User: How does an antibody grip a surface where greasy helical side chains sit among charges of both signs, next to polar loops? The target is an anti-sigma factor antagonist from a Rhodospirillales bacterium.

Target: MDLPSETTGDIVIISPAGRIDHNSAEVFTDAIVSHVDNCAESNQKAIIDMSGVTYMSSVGLRALMIAAKRSKELDVQIVVAGMQPEMKEIFEISRFHLIFDTYASVFDATTELSQ

Starting Fv: VH: EVQLVESGGGVVQPGRSLRLSCAASGFTFSHYNMHWVRQAPGKGPEWVAVISDSGGATHSADSVKGRFTISRDNSFNTLYLQMNSLGPEDTAVYYCAREEPEDLDGYIGFDIGFWGQGTLVTVSS VL: QSVLTQPPSVSGAPGQRVTISCTGSSSNIGAGNRVHWYQQLPGRAPKLLIFDNKKRPSGVPDRFSGSKSGTSASLAITGLQTEDEAYYYCQSTDDSTIGWVFGGGTKVTVL

Backbone model:
Amino acid sequence: MDLPSETTGDIVIISPAGRIDHNSAEVFTDAIVSHVDNCAESNQKAIIDMSGVTYMSSVGLRALMIAAKRSKELDVQIVVAGMQPEMKEIFEISRFHLIFDTYASVFDATTELSQ
Amino acid sequence: EVQLVESGGGVVQPGRSLRLSCAASGFTFSHYNMHWVRQAPGKGPEWVAVISDSGGATHSADSVKGRFTISRDNSFNTLYLQMNSLGPEDTAVYYCAREEPEDLDGYIGFDIGFWGQGTLVTVSS
Amino acid sequence: QSVLTQPPSVSGAPGQRVTISCTGSSSNIGAGNRVHWYQQLPGRAPKLLIFDNKKRPSGVPDRFSGSKSGTSASLAITGLQTEDEAYYYCQSTDDSTIGWVFGGGTKVTVL
């Protein structure tokens, strides 16, 4: 799984893509947690751009939970943006809308985090 | 003291509809995802549908998709299942069930920890 | 047919150990998805017995234990007692159907 990222000011945009399932969940977890750690060190905020993610399994959702817990420990702001319609439903069924602030687009998320 | 009480089961002819209800008490209903699970005579359980705590998202098994609709009324602590186009394969005891949150801060739950007594639906001519 | 495969029955004498297997696939148990177990007495609704692979709810004796490896899970009952005679079901989630999936059940008989 490829986990590209880019930085704009003090905001890191992390762009997973495709399916996040058992085969890729471990690599995804390590990558996301590493990004959270780096954001803490550099005093940055993170946006997870989900626009390229077509599916996320229960193991993939747990990876996001681990990242959220880590972000709270390190006082790193992390948000989710650009979810496809099926992913929005999965988030709500899995109660992740209570864990993450979510935005319709990376632009909206960037605008909010720049304030 | 958690209670889930299903009602609305009965004998119906193929092609007909039924609406099941589940009255919930002893817990804060609006904080829990809710499920319908059915069990045909002599068989294991089969998951039917889930609805999120707010009612904003639902998902159904392929075997009932398009025919069954799960809904909830959080002001009356009631879960519903509208069953349309019933066939003999839908004959089962239907259970109202509460998903238990677990893990980090209790927000991820994938077990069905509390079940009602069930209501029998029989589809026969 | 059930998505998760269980033996239809197992038996043991009082005091013995029995195990119940639950075999899934790469899209459910093999994907790392958690396994839960339910006990169903005749004429009753299923009751949660083991959750999250191996955790016991309050009130479940420690003679019930669960484990998971690869695409399979196992429920063990040690010190088998006559009241353990029941049906036992495993349950997980399936990533390909985005759904909750059950085993067909195992009848435990106490000899």
């Amino acid at each position: 799984m490829d986990l590209p990222s880019e930085t704009t000011g003090d905001i890191v945009i992390i762009s997973p893509a495709g399916r996040i399932d058992h085969n890729s969940a471990e690599v995804f977890t390590d990558a996301i947690v590493s990004h959270v750690d780096n954001c803490a060190e550099s005093n940055q905020k993170a946006i997870i751009d989900m626009s390229g993610v077509t599916y996320m399994s229960s193991v993939g959702l747990r990876a996001l939970m681990i990242a959220a817990k880590r972000s709270k420990e390190l006082d790193v702001q992390i948000v989710v943006a650009g979810m496809q319609p099926e992913m929005k439903e999965i988030f709500e069924i899995s109660r992740f809308h209570l864990i993450f602030d979510t935005y319709a687009s990376v632009f909206d998320a960037t605008t909010e985090l720049s304030q | 003291e958690v209670q889930l009480v299903e009602s609305g089961g009965g004998v119906v002819q193929p092609g007909r509809s039924l609406r099941l209800s589940c009255a919930a008490s002893g817990f804060t209903f609006s904080h829990y995802n809710m499920h319908w699970v059915r069990q045909a005579p002599g068989k294991g359980p089969e998951w039917v549908a889930v609805i999120s705590d707010s009612g904003g998202a639902t998902h159904s098994a392929d075997s009932v998709k398009g025919r069954f609709t799960i809904s909830r009324d959080n002001s009356f602590n009631t879960l519903y299942l509208q069953m349309n186009s019933l066939g003999p394969e839908d004959t089962a005891v239907y259970y109202c069930a509460r998903e238990e949150p677990e893990d980090l801060d209790g927000y991820i739950g994938f077990d069905i920890g509390f079940w009602g007594q069930g209501t029998l639906v029989t589809v026969s001519s | 047919q059930s998505v998760l495969t269980q033996p239809p029955s197992v038996s043991g004498a009082p005091g013995q150990r029995v195990t119940i297997s639950c075999t899934g696939s790469s899209s459910n148990i093999g994907a790392g998805n958690r396994v839960h177990w339910y006990q169903q007495l005749p004429g009753r609704a299923p009751k949660l017995l083991i959750f999250d692979n191996k955790k016991r709810p309050s009130g479940v004796p420690d003679r019930f234990s669960g484990s998971k490896s690869g695409t399979s899970a196992s429920l063990a009952i040690t010190g088998l007692q006559t009241e353990d005679e029941a049906y036992y079901y495993c349950q997980s989630t399936d990533d390909s159907t985005i759904g909750w999936v059950f085993g067909g059940g195992t009848k435990v008989t106490v000899l």

Expert: It has to cover nonpolar groups without leaving polar ones unpartnered. The structures and binding changes discussed here are computed, not measured. Numbering is sequential along each chain, with HC and LC marking the antibody's heavy and light chains.

At the outset, HC Val50 and Ala57 rest on target Ile93, HC Ile108 covers target Met65 and Phe96, and LC Asp95 hydrogen-bonds to target Tyr55. Each mutant is compared with the reference, the best design so far.

User: Does HC Tyr32→Ile + HC Gly56→Ile + LC Arg34→Ser do anything to binding?

Expert: Yes, it is predicted to weaken it. The original residues, respectively, graze target Arg95, graze target Glu92 and sit near the like-charged target Arg62. The mutant has no reliable pose, so its contacts cannot explain the loss.

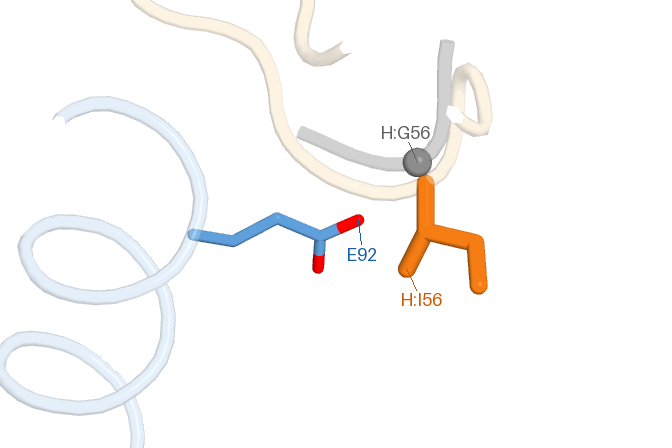
HC Gly56→Ile near target Glu92, with the old side chain gray, the new one orange and target residues blue. These views use one predicted model apiece and draw its polar contacts as dashes; the discussion ignores those that don't recur across predictions.

User: Consider HC Gly109→Gln + LC Asn33→Asp + LC Asp94→Glu. Does it raise, lower or preserve binding?

Expert: It raises predicted binding greatly and becomes the reference. LC Asp33 keeps the hydrogen bond to target Ser58, while HC Gln109 and LC Glu94 newly brush target Arg62 and Tyr55. Nearby, HC Ile108 gains a backbone hydrogen bond to target Arg62, and HC Phe110 meets target Ser94. CDR-H3 may be better seated, but no single mutation can take the credit.

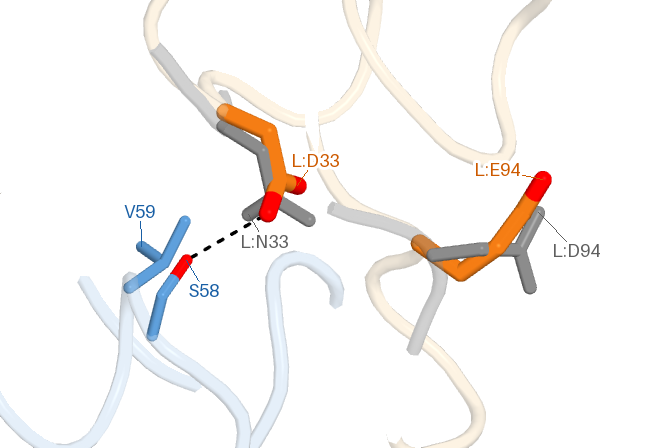
LC Asn33→Asp and LC Asp94→Glu with target Ser58 and Val59.

User: Claim: HC Asp53→Glu + HC Ile108→Leu + LC Asp95→Thr binds better than the reference. Agree or disagree?

Expert: Disagree; it is predicted to bind far worse. LC Asp95, in CDR-L3, hydrogen-bonds to target His22, Tyr55 and Ser57, whereas the neutral threonine merely rests against Ser57 and Ser58. HC Glu53 preserves a salt bridge to target Arg95, but HC Leu108 loses the backbone bond to target Arg62. The broken aspartate network is a plausible main cause.

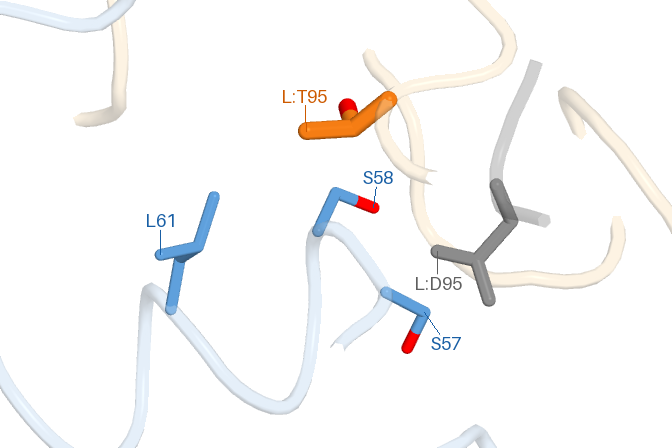
LC Asp95→Thr with target Ser57, Ser58 and Leu61, the old binder laid onto the new pose.

User: Say whether HC Ser52→Arg + HC Asp105→Trp + HC Gly106→Tyr hurts or helps.

Expert: It hurts predicted binding badly. HC Ser52 hydrogen-bonds to target Glu92, and the two CDR-H3 residues skim the target near Lys69. All three replacements are much larger, so crowding is possible, but no trustworthy pose emerges to show it.

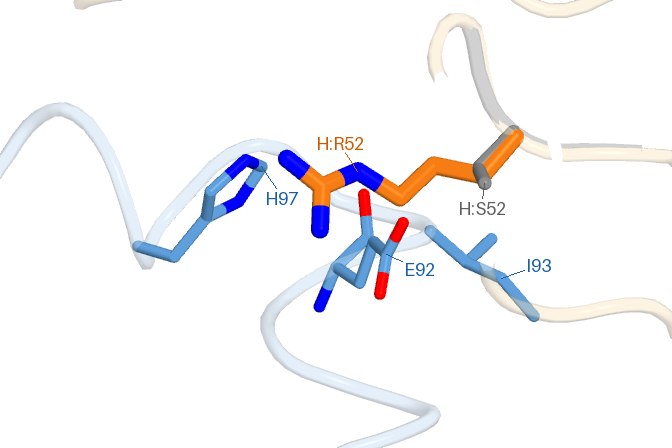
HC Ser52→Arg with target Glu92, Ile93 and His97, the mutant laid onto the earlier pose.

User: Tighter or looser after HC Asn33→Tyr + LC Ser26→Gly + LC Arg34→Glu?

Expert: Looser, in the prediction. LC Glu34 turns repulsion from target Arg62 into a salt bridge, and LC Gly26 gains a backbone bond to target His22. However, HC Tyr33 trades asparagine's hydrogen bond to the target Ile93 backbone for one to the Glu92 backbone, and HC Ser54 and Gly56 lose their bonds to Glu92. The ring may be displacing CDR-H2.

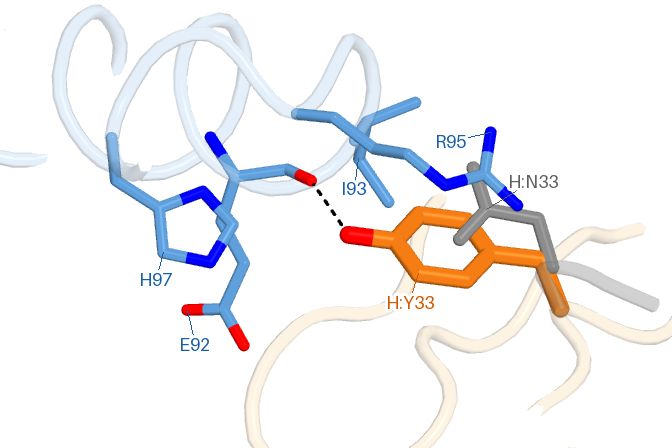
HC Asn33→Tyr with target Glu92, Ile93, Arg95 and His97.

User: How would you describe the impact of LC Ser26→Thr?

Expert: Negligible, the prediction suggests. Either side chain only grazes target His22 from CDR-L1, so the extra methyl probably has little to touch. The reference stays.

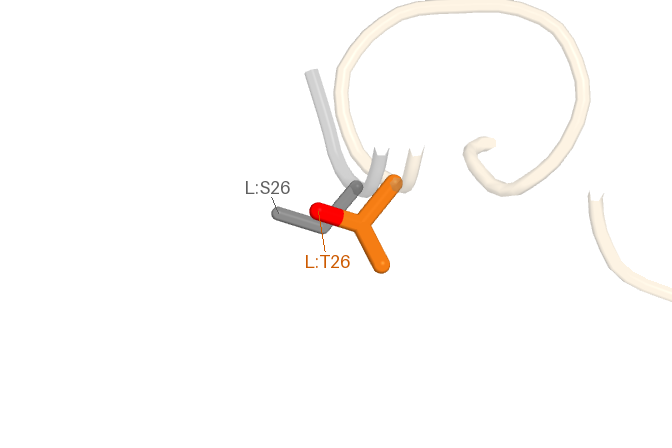
LC Ser26→Thr, with no target residue close enough to draw.

User: Does HC Asp53→Gly + HC Gly56→Asp + LC Ile98→Phe change binding at all?

Expert: Yes, it is predicted to strengthen it, giving a new reference. LC Phe98 keeps isoleucine's contact with target Ile90, reaches Ile93 and adds a backbone bond to Tyr55. In CDR-H2, HC Gly53 sheds both a repulsion from target Glu92 and the salt bridge to Arg95, while HC Asp56 swaps a backbone bond to Glu92 for a fresh repulsion. The ring's broader nonpolar coverage seems the likeliest benefit, though it is not tested alone.

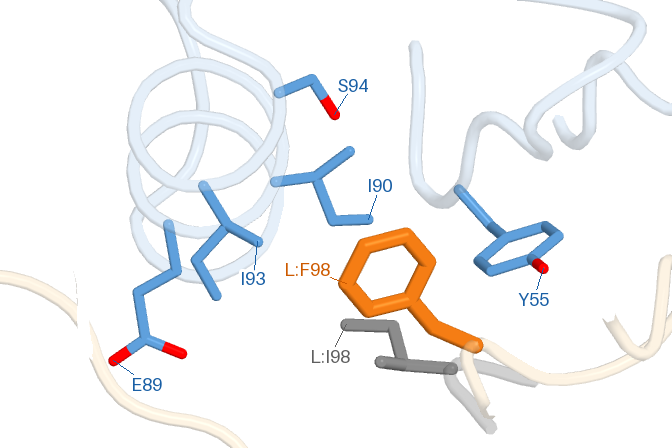
LC Ile98→Phe with target Tyr55, Glu89, Ile90, Ile93 and Ser94.

User: Consider HC Val50→Gln + HC Leu104→Phe + HC Ile108→Leu. Is binding raised, lowered or preserved?

Expert: Lowered, as modelled. HC Phe104 gains packing on target Met65, Lys69 and Ile99. But HC Gln50 puts a polar amide where valine meets the greasy target Ile93, and HC Leu108 loses contact with target Ser94 and the backbone bond to Arg62. Either could outweigh the gain.

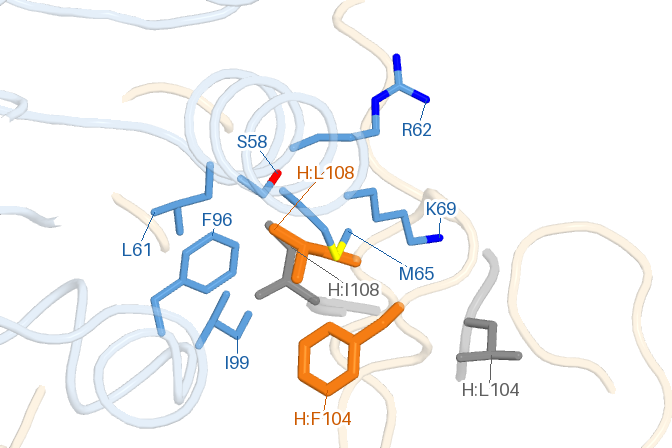
HC Ile108→Leu and HC Leu104→Phe with target Leu61, Arg62, Met65, Lys69 and Phe96.

User: Claim: HC Asp56→Glu + HC Tyr107→Asp + LC Asp33→Gly is the better binder. Agree or disagree?

Expert: Disagree; its computed binding is worse. HC Tyr107 lies across target Met65, Arg95, Phe96 and Ile99, and aspartate gives that up for a salt bridge to Arg62. LC Gly33 loses the bond to target Ser58, and HC Glu56 still faces the acidic target Glu92. One ion pair probably cannot repay so much lost packing.

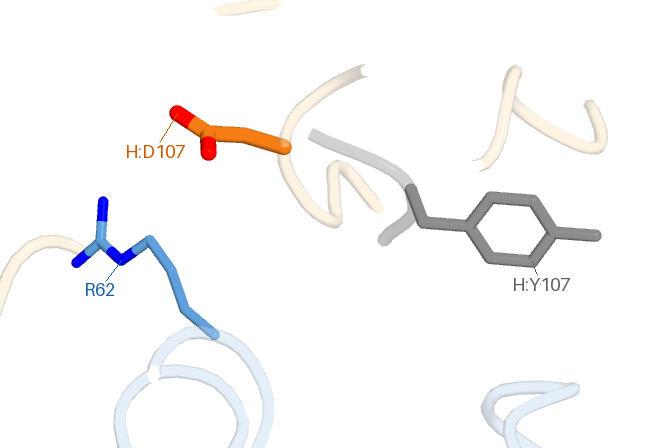
HC Tyr107→Asp with target Arg62, the old binder laid onto the new pose.

User: Say whether HC Asp111→Pro hurts or helps.

Expert: It helps predicted binding and becomes the reference. Neither residue has a steady target contact, so the effect looks indirect, perhaps through proline stiffening CDR-H3. LC Phe98 gains packing on target Tyr55, Ser57 and Ser58, although HC Phe110 and LC Asp33 let go of Ser58, and HC Tyr107 leaves target Met65.

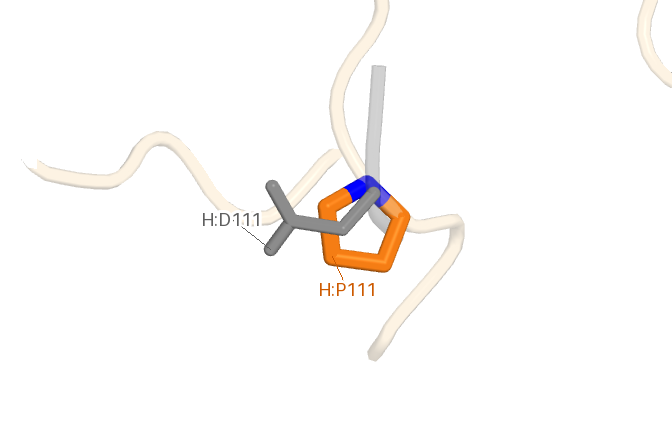
HC Asp111→Pro, with no target residue near enough to draw.

User: Tighter or looser after LC Ser26→Asp?

Expert: Neither, really, in the prediction. A glancing touch on target His22 becomes a backbone hydrogen bond, but this peripheral contact apparently adds little. The reference is unchanged.

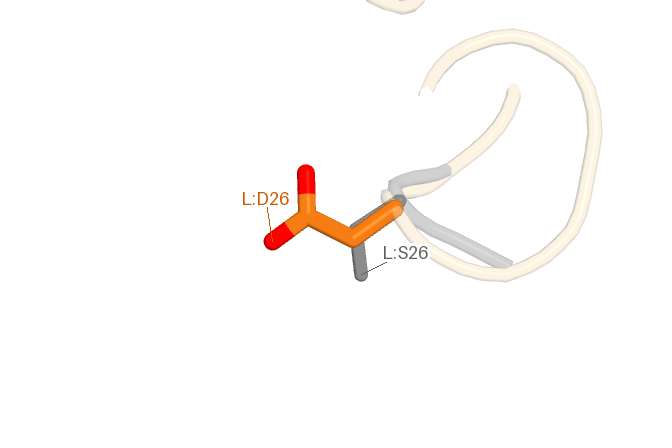
LC Ser26→Asp, with no target residue within drawing range.

User: How would you describe the impact of HC Asn33→Tyr + HC Asp105→Glu + HC Gln109→Thr?

Expert: Negative, by prediction. HC Glu105 keeps the salt bridge to target Lys69. HC Tyr33 again moves its hydrogen bond from the target Ile93 backbone to that of Glu92, and HC Thr109 loses glutamine's light touch on target Ser58. Those two are the likelier culprits.

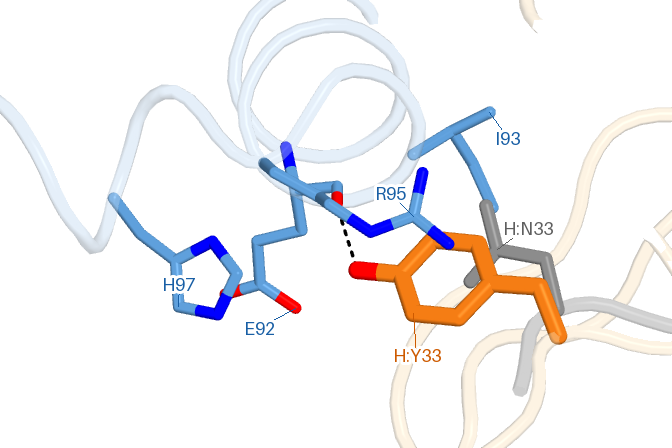
HC Asn33→Tyr beside target Glu92, Ile93, Arg95 and His97.

User: Does HC Gln109→Asn do anything to binding?

Expert: Yes, it weakens the modelled binding. The shorter amide no longer reaches target Ser58, and its neighbors shift: HC Asp105 loses target Lys69, and HC Ile108 leaves target Leu61 and Phe96 for Ser94. Glutamine may matter mostly for positioning the loop.

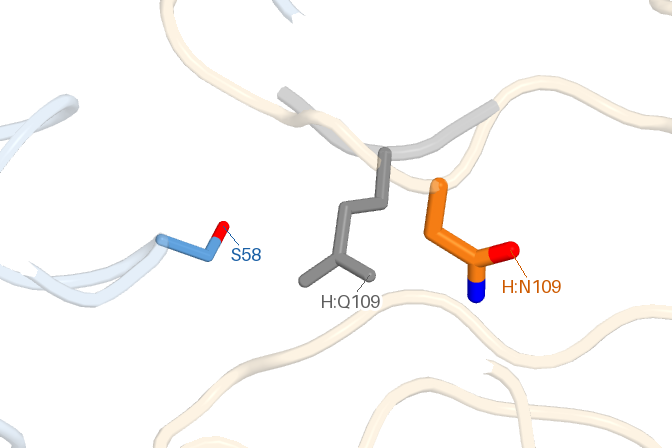
HC Gln109→Asn with target Ser58.

User: Consider HC Asn33→Met + HC Ser52→Ile + HC Ile108→Val. Does it raise, lower or preserve binding?

Expert: It lowers predicted binding sharply. HC Val108 keeps isoleucine's partners. HC Met33 packs on target Ile93 and Arg95 but forfeits the hydrogen bond, and HC Ile52 presses on Ile93, which serine only skims. HC Ala57 loses target Glu89 and Ile93, suggesting that the added bulk dislodges CDR-H2.

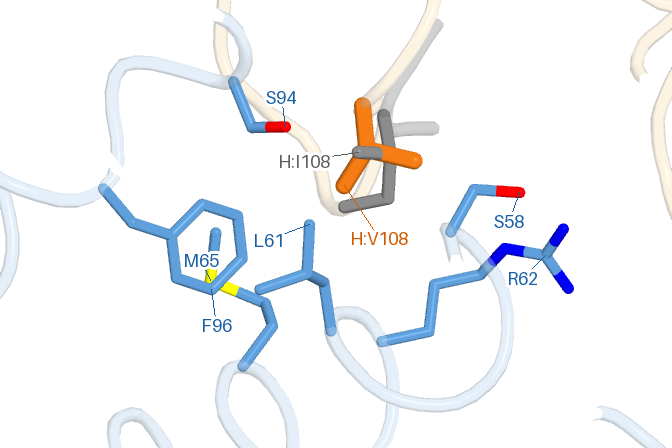
HC Ile108→Val with target Ser58, Leu61, Arg62, Met65, Ser94 and Phe96.

User: Which design comes out best, and what does this target want?

Expert: The best carries HC Asp53→Gly + HC Gly56→Asp + HC Gly109→Gln + HC Asp111→Pro + LC Asn33→Asp + LC Asp94→Glu + LC Ile98→Phe. It has a confident modelled interface and is predicted to bind far better than the start.

Its sequence: VH: EVQLVESGGGVVQPGRSLRLSCAASGFTFSHYNMHWVRQAPGKGPEWVAVISGSGDATHSADSVKGRFTISRDNSFNTLYLQMNSLGPEDTAVYYCAREEPEDLDGYIQFPIGFWGQGTLVTVSS VL: QSVLTQPPSVSGAPGQRVTISCTGSSSNIGAGDRVHWYQQLPGRAPKLLIFDNKKRPSGVPDRFSGSKSGTSASLAITGLQTEDEAYYYCQSTEDSTFGWVFGGGTKVTVL

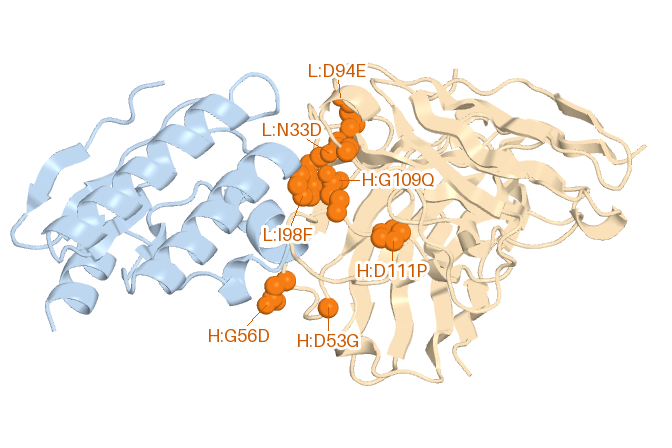
The final complex, target pale blue and binder pale orange, with side chains that differ from the start as orange spheres.

The predictions favor nonpolar cover for the target's helices: HC Val50 and Ala57 on Ile93, HC Ile108 on Leu61 and Phe96, and LC Phe98 across Tyr55, Leu61 and Ile90. Around these they favor well-placed polar partners: HC Asn33 for the target Ile93 backbone, LC Asp95 for target His22, Tyr55 and Ser57, and HC Glu99 and Asp105 for target Arg95 and Lys69. HC Gln109 and Pro111 have the clearest individual support and probably shape CDR-H3, while LC Ser26 tolerates small substitutions.

They disfavor shortening HC Gln109 and, on the evidence of combined mutations only, enlarging HC Asn33 or Ser52, replacing HC Ile108 or LC Asp95, and trading the HC Tyr107 ring for a charge.